# Nanobody mutations against large ribosomal subunit protein eL33

Target, ribosomal protein eL33: MKGKILSYRRGRRKQNVNQMLIEVENVTSKEDAEKLVGKKLVWETPGGREIKGELIAVHGGKGVLRAKFERNLPGQSITTFVEIEG

Starting nanobody (VHH): QVQLVESGGGLVQAGGSLRLSCAASGITFDISVMAWYRQDPGKQRALVARISIAGYLRYDDSVKGRFTISRDNAKNTVHLQMNSLKPEDTAVYYCNAYDYDDDRDYWGQGTQVTVSS

Predicted complex (target, then binder):
């Protein structure tokens, strides 16, 4: 399934730019989002390489998730899709 | 202070159309999920249409093909185009926003839609 990268997670003290907010179609509640926590995801760079990550937590009450990647995603990843496996 | 101001309600004959508008202020609109709900007397508010931050749409089955939700992030507005109206669409319609910066739902005061046969 696919998710859309909305933004970096906004931190107050810590700028953790490898955490991203992800929205998934038809995932609109905290309960449904919780079922996706732990799933692996992949972002493909423009050059065709993969950066792997994981959905680590629910964000807020309407189905948005936080993802952590093995390295920082560039700003151009925002508004693009990730592939969610599992 | 958060304000959601609905407009565009009123009386219309069956088969007609209305366009509801909601102007939002005091929220972070581009990180908000926007929706329209309806309330019938004695009942809980029910989702009519929802548009996510990414633009994913959800409609109640009873309005699919007749109603269209849209948002304009530049103007901080959300709209509900209501076509082929039926008497059973009669209700108070509420604009709803879930602002992820606040983790709160906000509600407008509602606008009456009345569809006569």
């Amino acid at each position: 399934m696919k998710g859309k990268i909305l933004s970096y997670r906004r931190g107050r003290r810590k700028q953790n730019v490898n955490q991203m907010l992800i929205e998934v179609e038809n995932v609109t509640s905290k309960e449904d989002a919780e079922k996706l926590v732990g799933k692996k995801l992949v972002w493909e760079t423009p050059g065709g390489r993969e950066i792997k990550g994981e959905l680590i937590a629910v964000h807020g009450g309407k189905g948005v998730l936080r993802a952590k990647f093995e390295r920082n995603l560039p700003g151009q990843s925002i508004t693009t899709f990730v592939e969610i496996e599992g | 202070q958060v304000q959601l101001v609905e407009s565009g309600g009123g009386l219309v004959q069956a088969g007609g159309s209305l366009r509801l508008s909601c102007a939002a202020s005091g929220i972070t609109f581009d990180i908000s999920v926007m929706a329209w709900y309806r309330q019938d007397p004695g009942k809980q508010r029910a989702l009519v249409a929802r548009i996510s931050i990414a633009g994913y749409l959800r409609y109640d089955d009873s309005v699919k093909g007749r109603f269209t939700i849209s948002r304009d992030n530049a103007k901080n507005t959300v709209h509900l185009q209501m076509n082929s109206l039926k008497p059973e669409d009669t209700a108070v319609y509420y604009c709803n926003a879930y602002d992820y910066d606040d983790d709160r739902d906000y509600w407008g005061q509602g606008t009456q839609v009345t569809v006569s046969s």

The site comprised target strand residues K4, L6, L21, E23 and F81, together with loop residues R10, V24 to N26, T28, H59 to K62 and V64. In the starting design, CDR2 lay mainly against K4, L6 and the stretch from E23 to T28, while CDR3 met R10 and the region from H59 to V64. Numbering is sequential along each chain and follows no antibody scheme.

All structures and outcomes here were computed by a predictive model, and none was measured. Each trial was compared with the parent sequence, meaning the best design up to that point.

## Trial 1: Y56N

Y56N was predicted to reduce affinity sharply. In CDR2, Y56 had rested against target E23, V24 and E25, and with asparagine the model found no reliable binding position. A small polar amide probably could not cover the same surface as the ring.

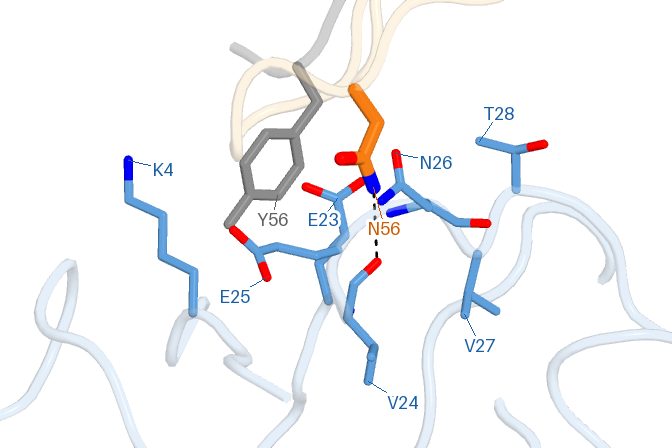
Y56N near target E23, V24 and E25, with the old side chain in gray, the new one in orange and target residues in blue. These views use one predicted model apiece and draw its polar contacts as dashes; a bond that most other predictions lack is treated as absent in the text.

## Trial 2: Y100R

Swapping in Y100R gave a much weaker predicted binder. Y100 in CDR3 had touched target H59, G60, K62 and V64 and hydrogen-bonded to the K62 backbone. The variant could not be placed with confidence, perhaps because a flexible cation suited neither the nonpolar V64 nor the positive K62.

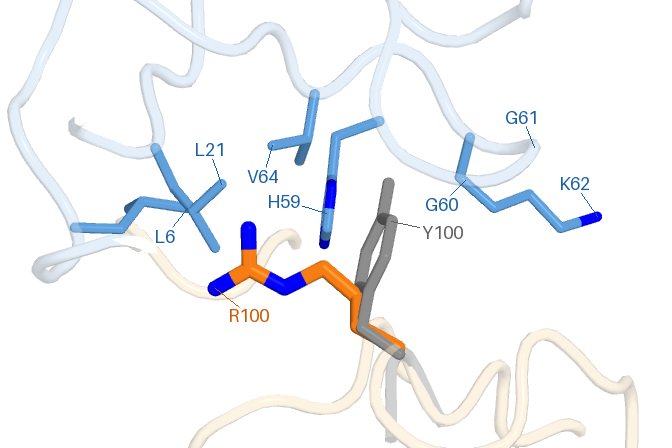
Y100R laid onto the parent's pose, near target H59, G60, K62 and V64.

## Trial 3: Y98T

Y98T lowered predicted affinity steeply. Y98 in CDR3 had leaned on target K62 and hydrogen-bonded to the G61 backbone. Threonine was probably too short to reach this loop, and no dependable complex emerged.

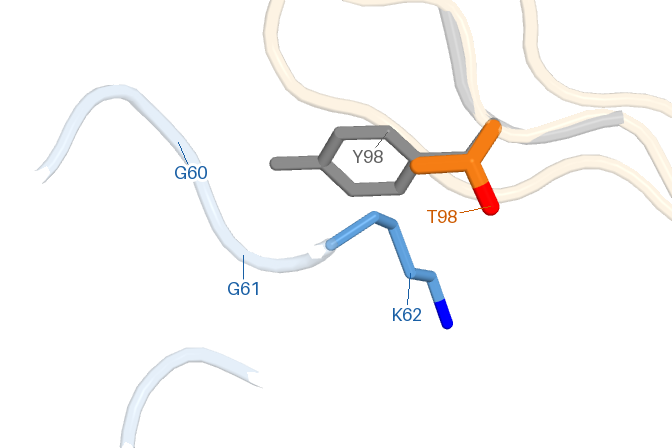
Y98T laid onto the parent's pose, beside target G60, G61 and K62.

## Trial 4: D101W

The modelled effect of D101W on binding was strongly unfavorable. D101 in CDR3 had formed a salt bridge with target R10, and the variant's placement was uncertain. Tryptophan can stack against arginine, but here that apparently did not make up for the lost charge or the added bulk.

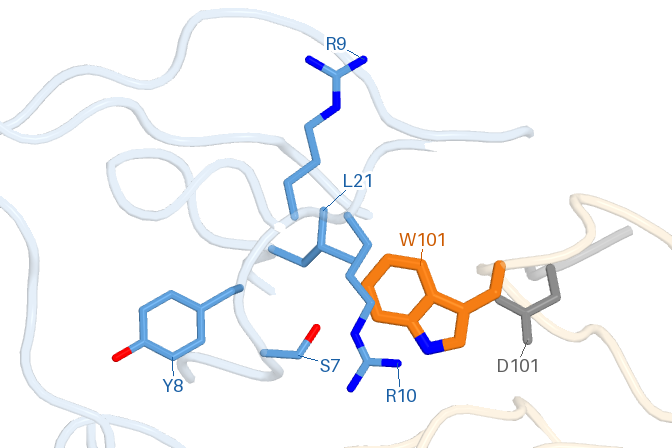
D101W near target Y8, R9 and R10.

## Trial 5: S52R

S52R brought a large loss in predicted complex formation. S52 in CDR2 had hydrogen-bonded to target E23. Arginine might have paired with that glutamate, yet no convincing arrangement appeared, suggesting too little room for a long side chain.

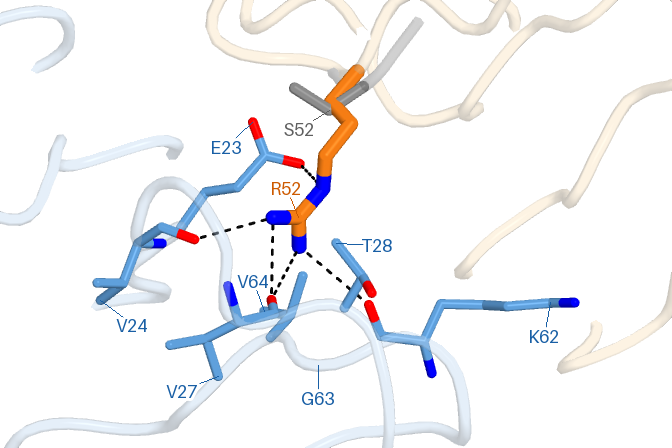
S52R among target E23, T28 and K62.

## Trial 6: I53P

With I53P, the complex was expected to form less readily. Proline kept this CDR2 residue's contact with target L6, but binder Y56 lost V24 and Y100 lost G60. Proline restricts the backbone and lacks an amide hydrogen, so it may have shifted the loop and its neighbors.

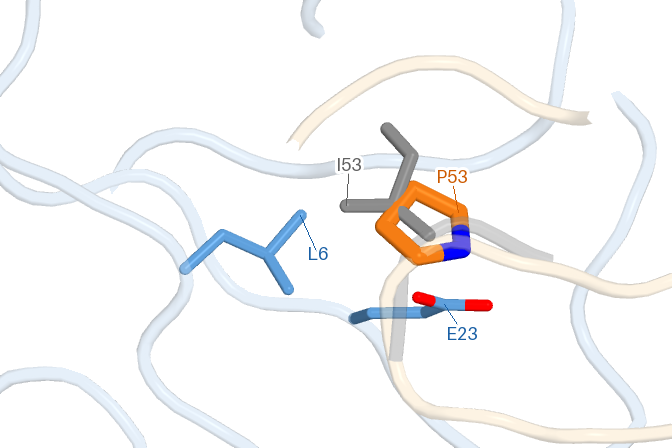
I53P beside target L6 and E23.

## Trial 7: V33P

V33P was predicted to be strongly affinity-reducing. V33 in CDR1 had only grazed target E23 and K62, yet the variant had no well-defined binding mode. Such light contacts did not explain the loss, and valine may instead have helped shape the binding loops.

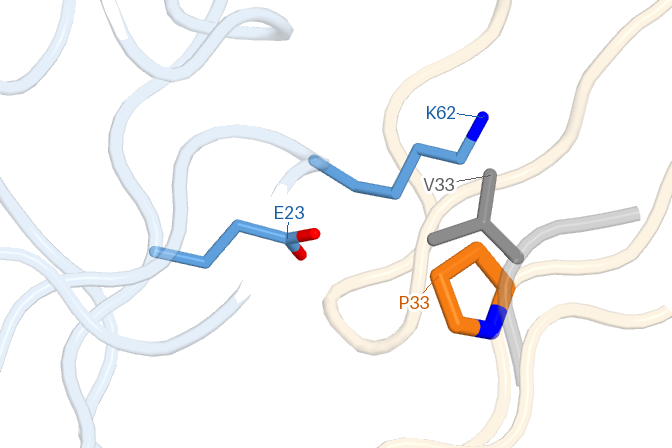
V33P near target E23 and K62.

## Trial 8: Y56I

Y56I left the nanobody a far weaker binder in the model. No trustworthy placement replaced the tyrosine's fit against target E23, V24 and E25. Together with Y56N, this suggested that the patch needed a flat ring and that hydrophobicity alone was insufficient.

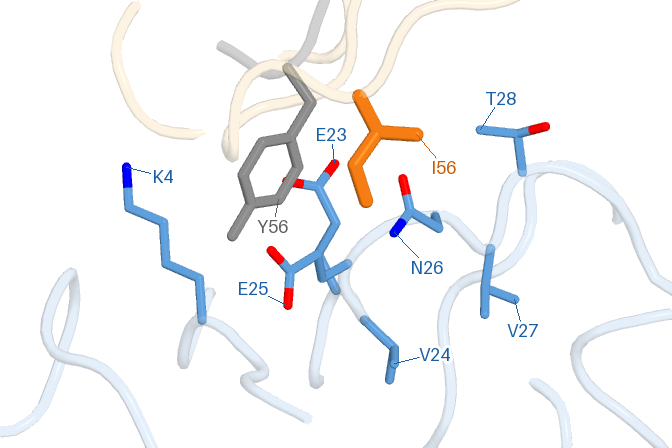
Y56I beside target E23, V24 and E25.

## Trial 9: D105S

D105S cut computed affinity heavily. D105 in CDR3 had formed a salt bridge with target K62, and the serine variant could not be positioned reliably. A short, neutral hydroxyl was probably a poor substitute for a carboxylate opposite lysine.

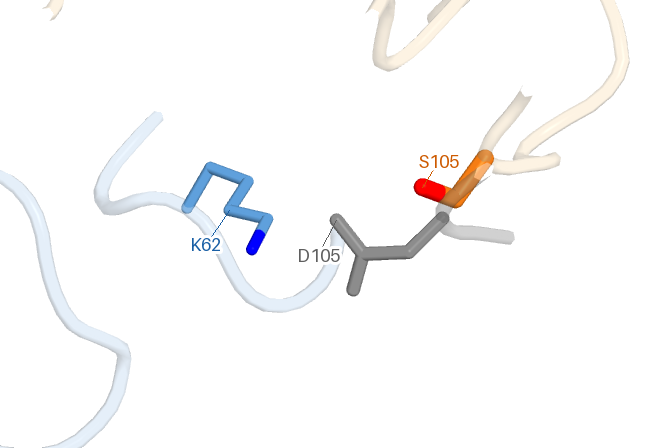
D105S opposite target K62.

## Trial 10: Y98F

Y98F had a markedly unfavorable predicted effect on binding. Phenylalanine kept the ring that had lain against target K62 but lacked the hydroxyl, the likely partner of the G61 backbone. The model settled on no clear complex, suggesting that a ring of this size needed its polar anchor.

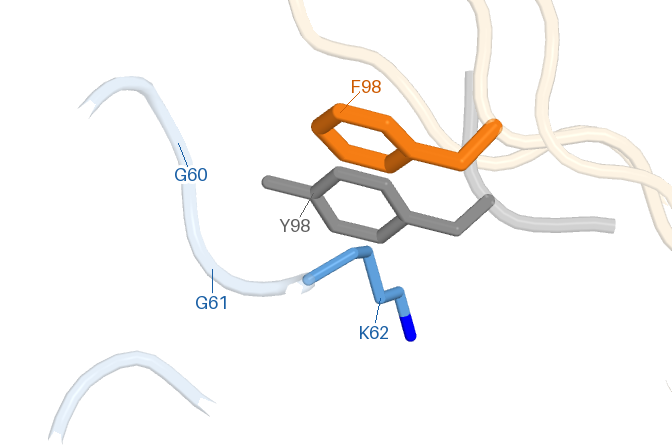
Y98F beside target G60, G61 and K62.

## Trial 11: Y100A

For Y100A, the computed consequence was a large loss of binding. Alanine removed the ring that had met target H59, G60, K62 and V64, and the variant's position was unresolved. A methyl group presumably left much of that surface uncovered.

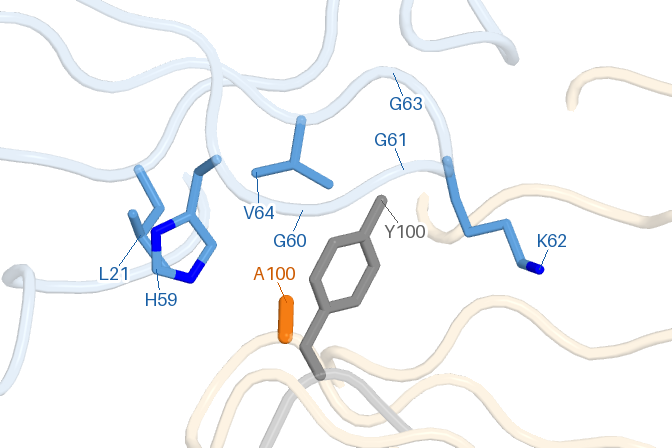
Y100A near target H59, G60, K62 and V64.

## Trial 12: Y98W

With Y98W, the complex was predicted to form more readily, and the mutation was carried forward. Tryptophan gave up the hydrogen bond to target G61 but spread across G60, K62 and V64. Binder Y100 left G60 and K62, reached L21 and gained a backbone hydrogen bond to H59, while binder D103 came against G60. The larger ring and rearranged CDR3 probably repaid the lost bond in a way phenylalanine and threonine could not.

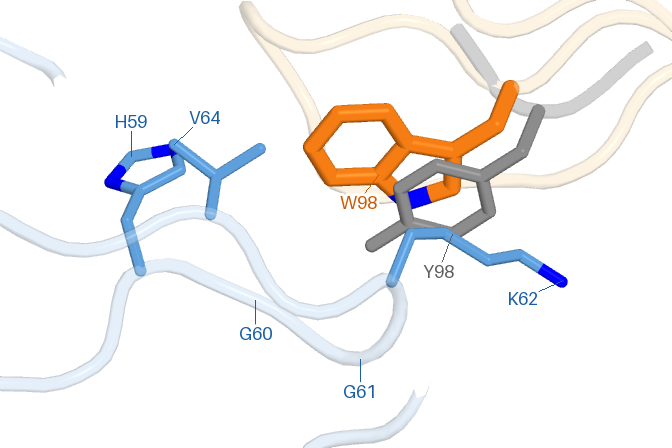
Y98W beside target G60, K62 and V64.

## Trial 13: Y56F

Y56F, made on the Y98W parent sequence, was predicted to enhance affinity and was retained. Phenylalanine preserved the contacts with target E23, V24 and E25 and added K4. This fitted the results for asparagine and isoleucine: the ring seemed to matter, while the hydroxyl was dispensable.

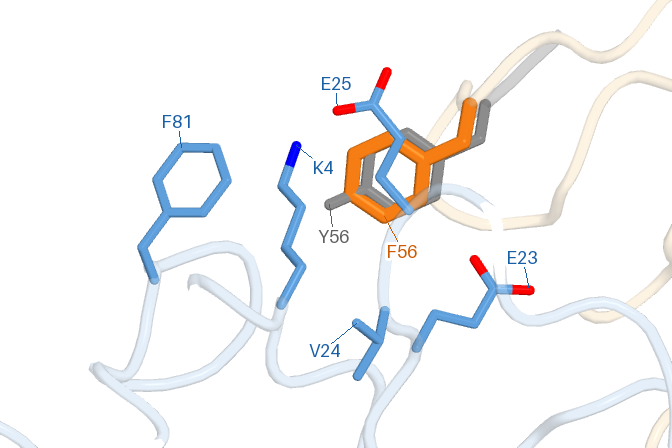
Y56F among target K4, E23, V24 and E25.

## Trial 14: R58I

After R58I, predicted binding was about the same, and the parent sequence stayed at Y56F/Y98W. R58 in CDR2 had hydrogen-bonded to target T28, whereas isoleucine only brushed N26 and T28. That bond apparently contributed little.

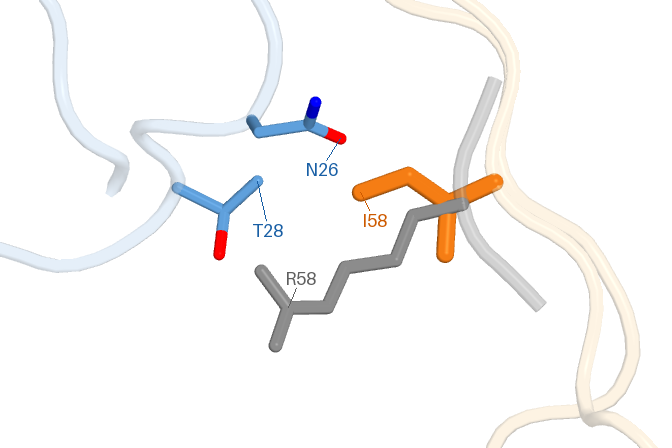
R58I near target N26 and T28.

## Trial 15: Y100N

Y100N greatly lowered modelled affinity. In this parent sequence, Y100 lay against target L6 and L21, with a backbone hydrogen bond to H59. Asparagine yielded no reliable complex, plausibly because a short polar side chain was a poor partner for leucines.

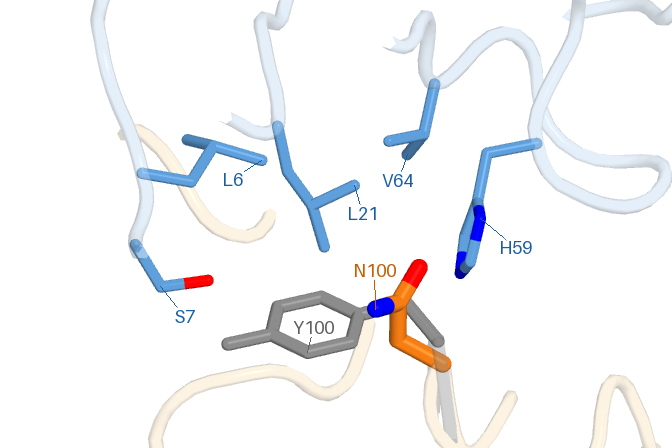
Y100N near target L6, L21 and H59.

## Trial 16: I31M

The predicted effect of I31M on binding was favorable, and it joined the parent sequence. I31 in CDR1 had made no consistent target contact, but methionine reached R10. Binder Y100 gained R10 and V64 and lost L6, while W98 lost G60. The longer, flexible side chain may have helped by lying along the arginine and letting CDR3 resettle.

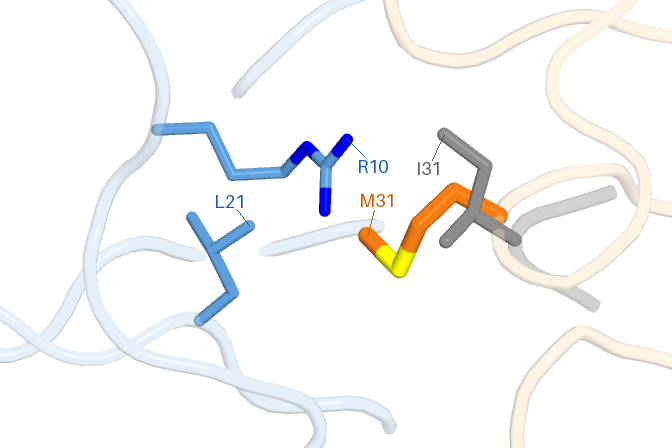
I31M near target R10 and L21.

## Trial 17: D103E

D103E caused a large drop in predicted complex formation. D103 in CDR3 had sat against target G60 and hydrogen-bonded to the G61 backbone, and the variant could not be confidently placed. Since the charge was unchanged, the extra methylene probably spoiled a close fit against these glycines.

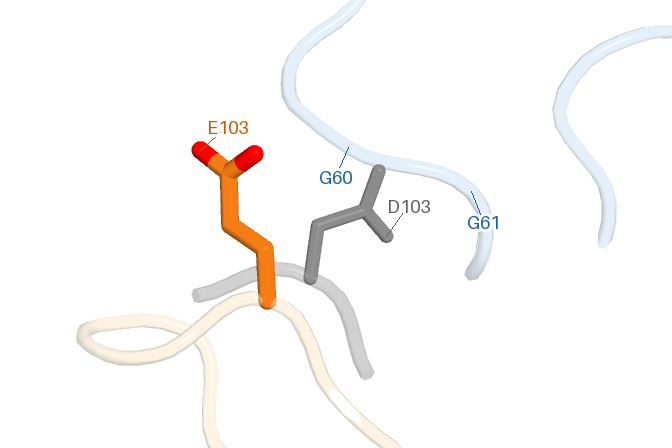
D103E beside target G60 and G61.

## Trial 18: V33L

With V33L, the complex was expected to form less readily. Valine had lightly touched target E23 and K62, whereas leucine skimmed only K62, and binder R50 lost its hydrogen bond to the K62 backbone. As with proline, the effect may have been indirect, through the positioning of neighboring binder residues.

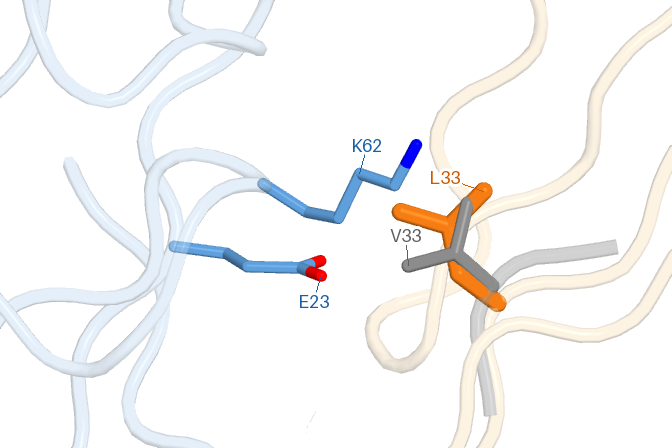
V33L near target E23 and K62.

## Trial 19: Y100G

Y100G was predicted to reduce affinity. Glycine kept the backbone hydrogen bond to target H59 but lost the ring's contacts with R10, L21, H59 and V64. Binder W98 regained G60, and F56 lost K4. The loss was milder than with arginine, alanine or asparagine, but those had different parent sequences, so glycine was not necessarily the better substitute.

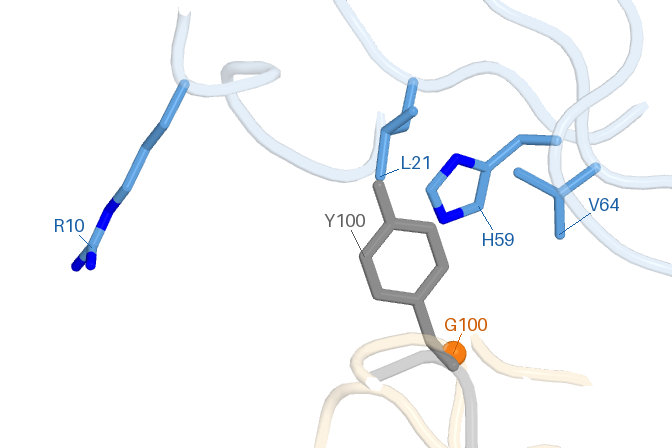
Y100G near target R10, L21, H59 and V64.

## Final design

The best design overall was I31M/Y56F/Y98W. It had a confidently modelled interface and was predicted to bind far better than the starting nanobody.

Final sequence: QVQLVESGGGLVQAGGSLRLSCAASGITFDMSVMAWYRQDPGKQRALVARISIAGFLRYDDSVKGRFTISRDNAKNTVHLQMNSLKPEDTAVYYCNAWDYDDDRDYWGQGTQVTVSS

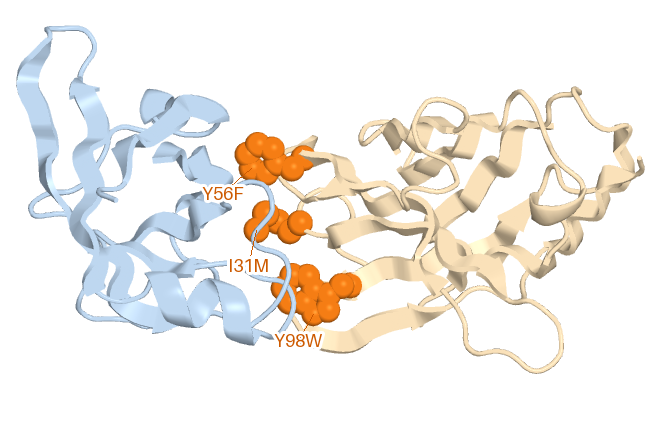
The whole final complex, with the target in pale blue, the binder in pale orange and the side chains at 31, 56 and 98 as orange spheres.

## What the predictions favor against eL33

The predictions favored aromatic rings at binder positions 56, 98 and 100. Phenylalanine did best at 56, over target K4 and E23 to E25, and tryptophan at 98, against K62 and V64. Tyrosine at 100, spanning R10, L21, H59 and V64, outperformed every replacement tried.

Around these rings, the model preferred binder aspartates: D101 paired with target R10, D105 paired with K62, and the short D103 fitted against G60 and G61. It also favored a small hydrogen-bonding serine at 52 facing E23, isoleucine at 53 against L6, methionine at 31 reaching R10, and valine at 33. Position 58 tolerated isoleucine, while the contacts of binder R50 and A54 were never tested by mutating those residues.

The predictions argued against replacing any of the rings with a nonaromatic side chain, or using phenylalanine at 98. They also disfavored removing the charge at 101 or 105, lengthening the side chain at 33, 52 or 103, and placing proline at 33 or 53.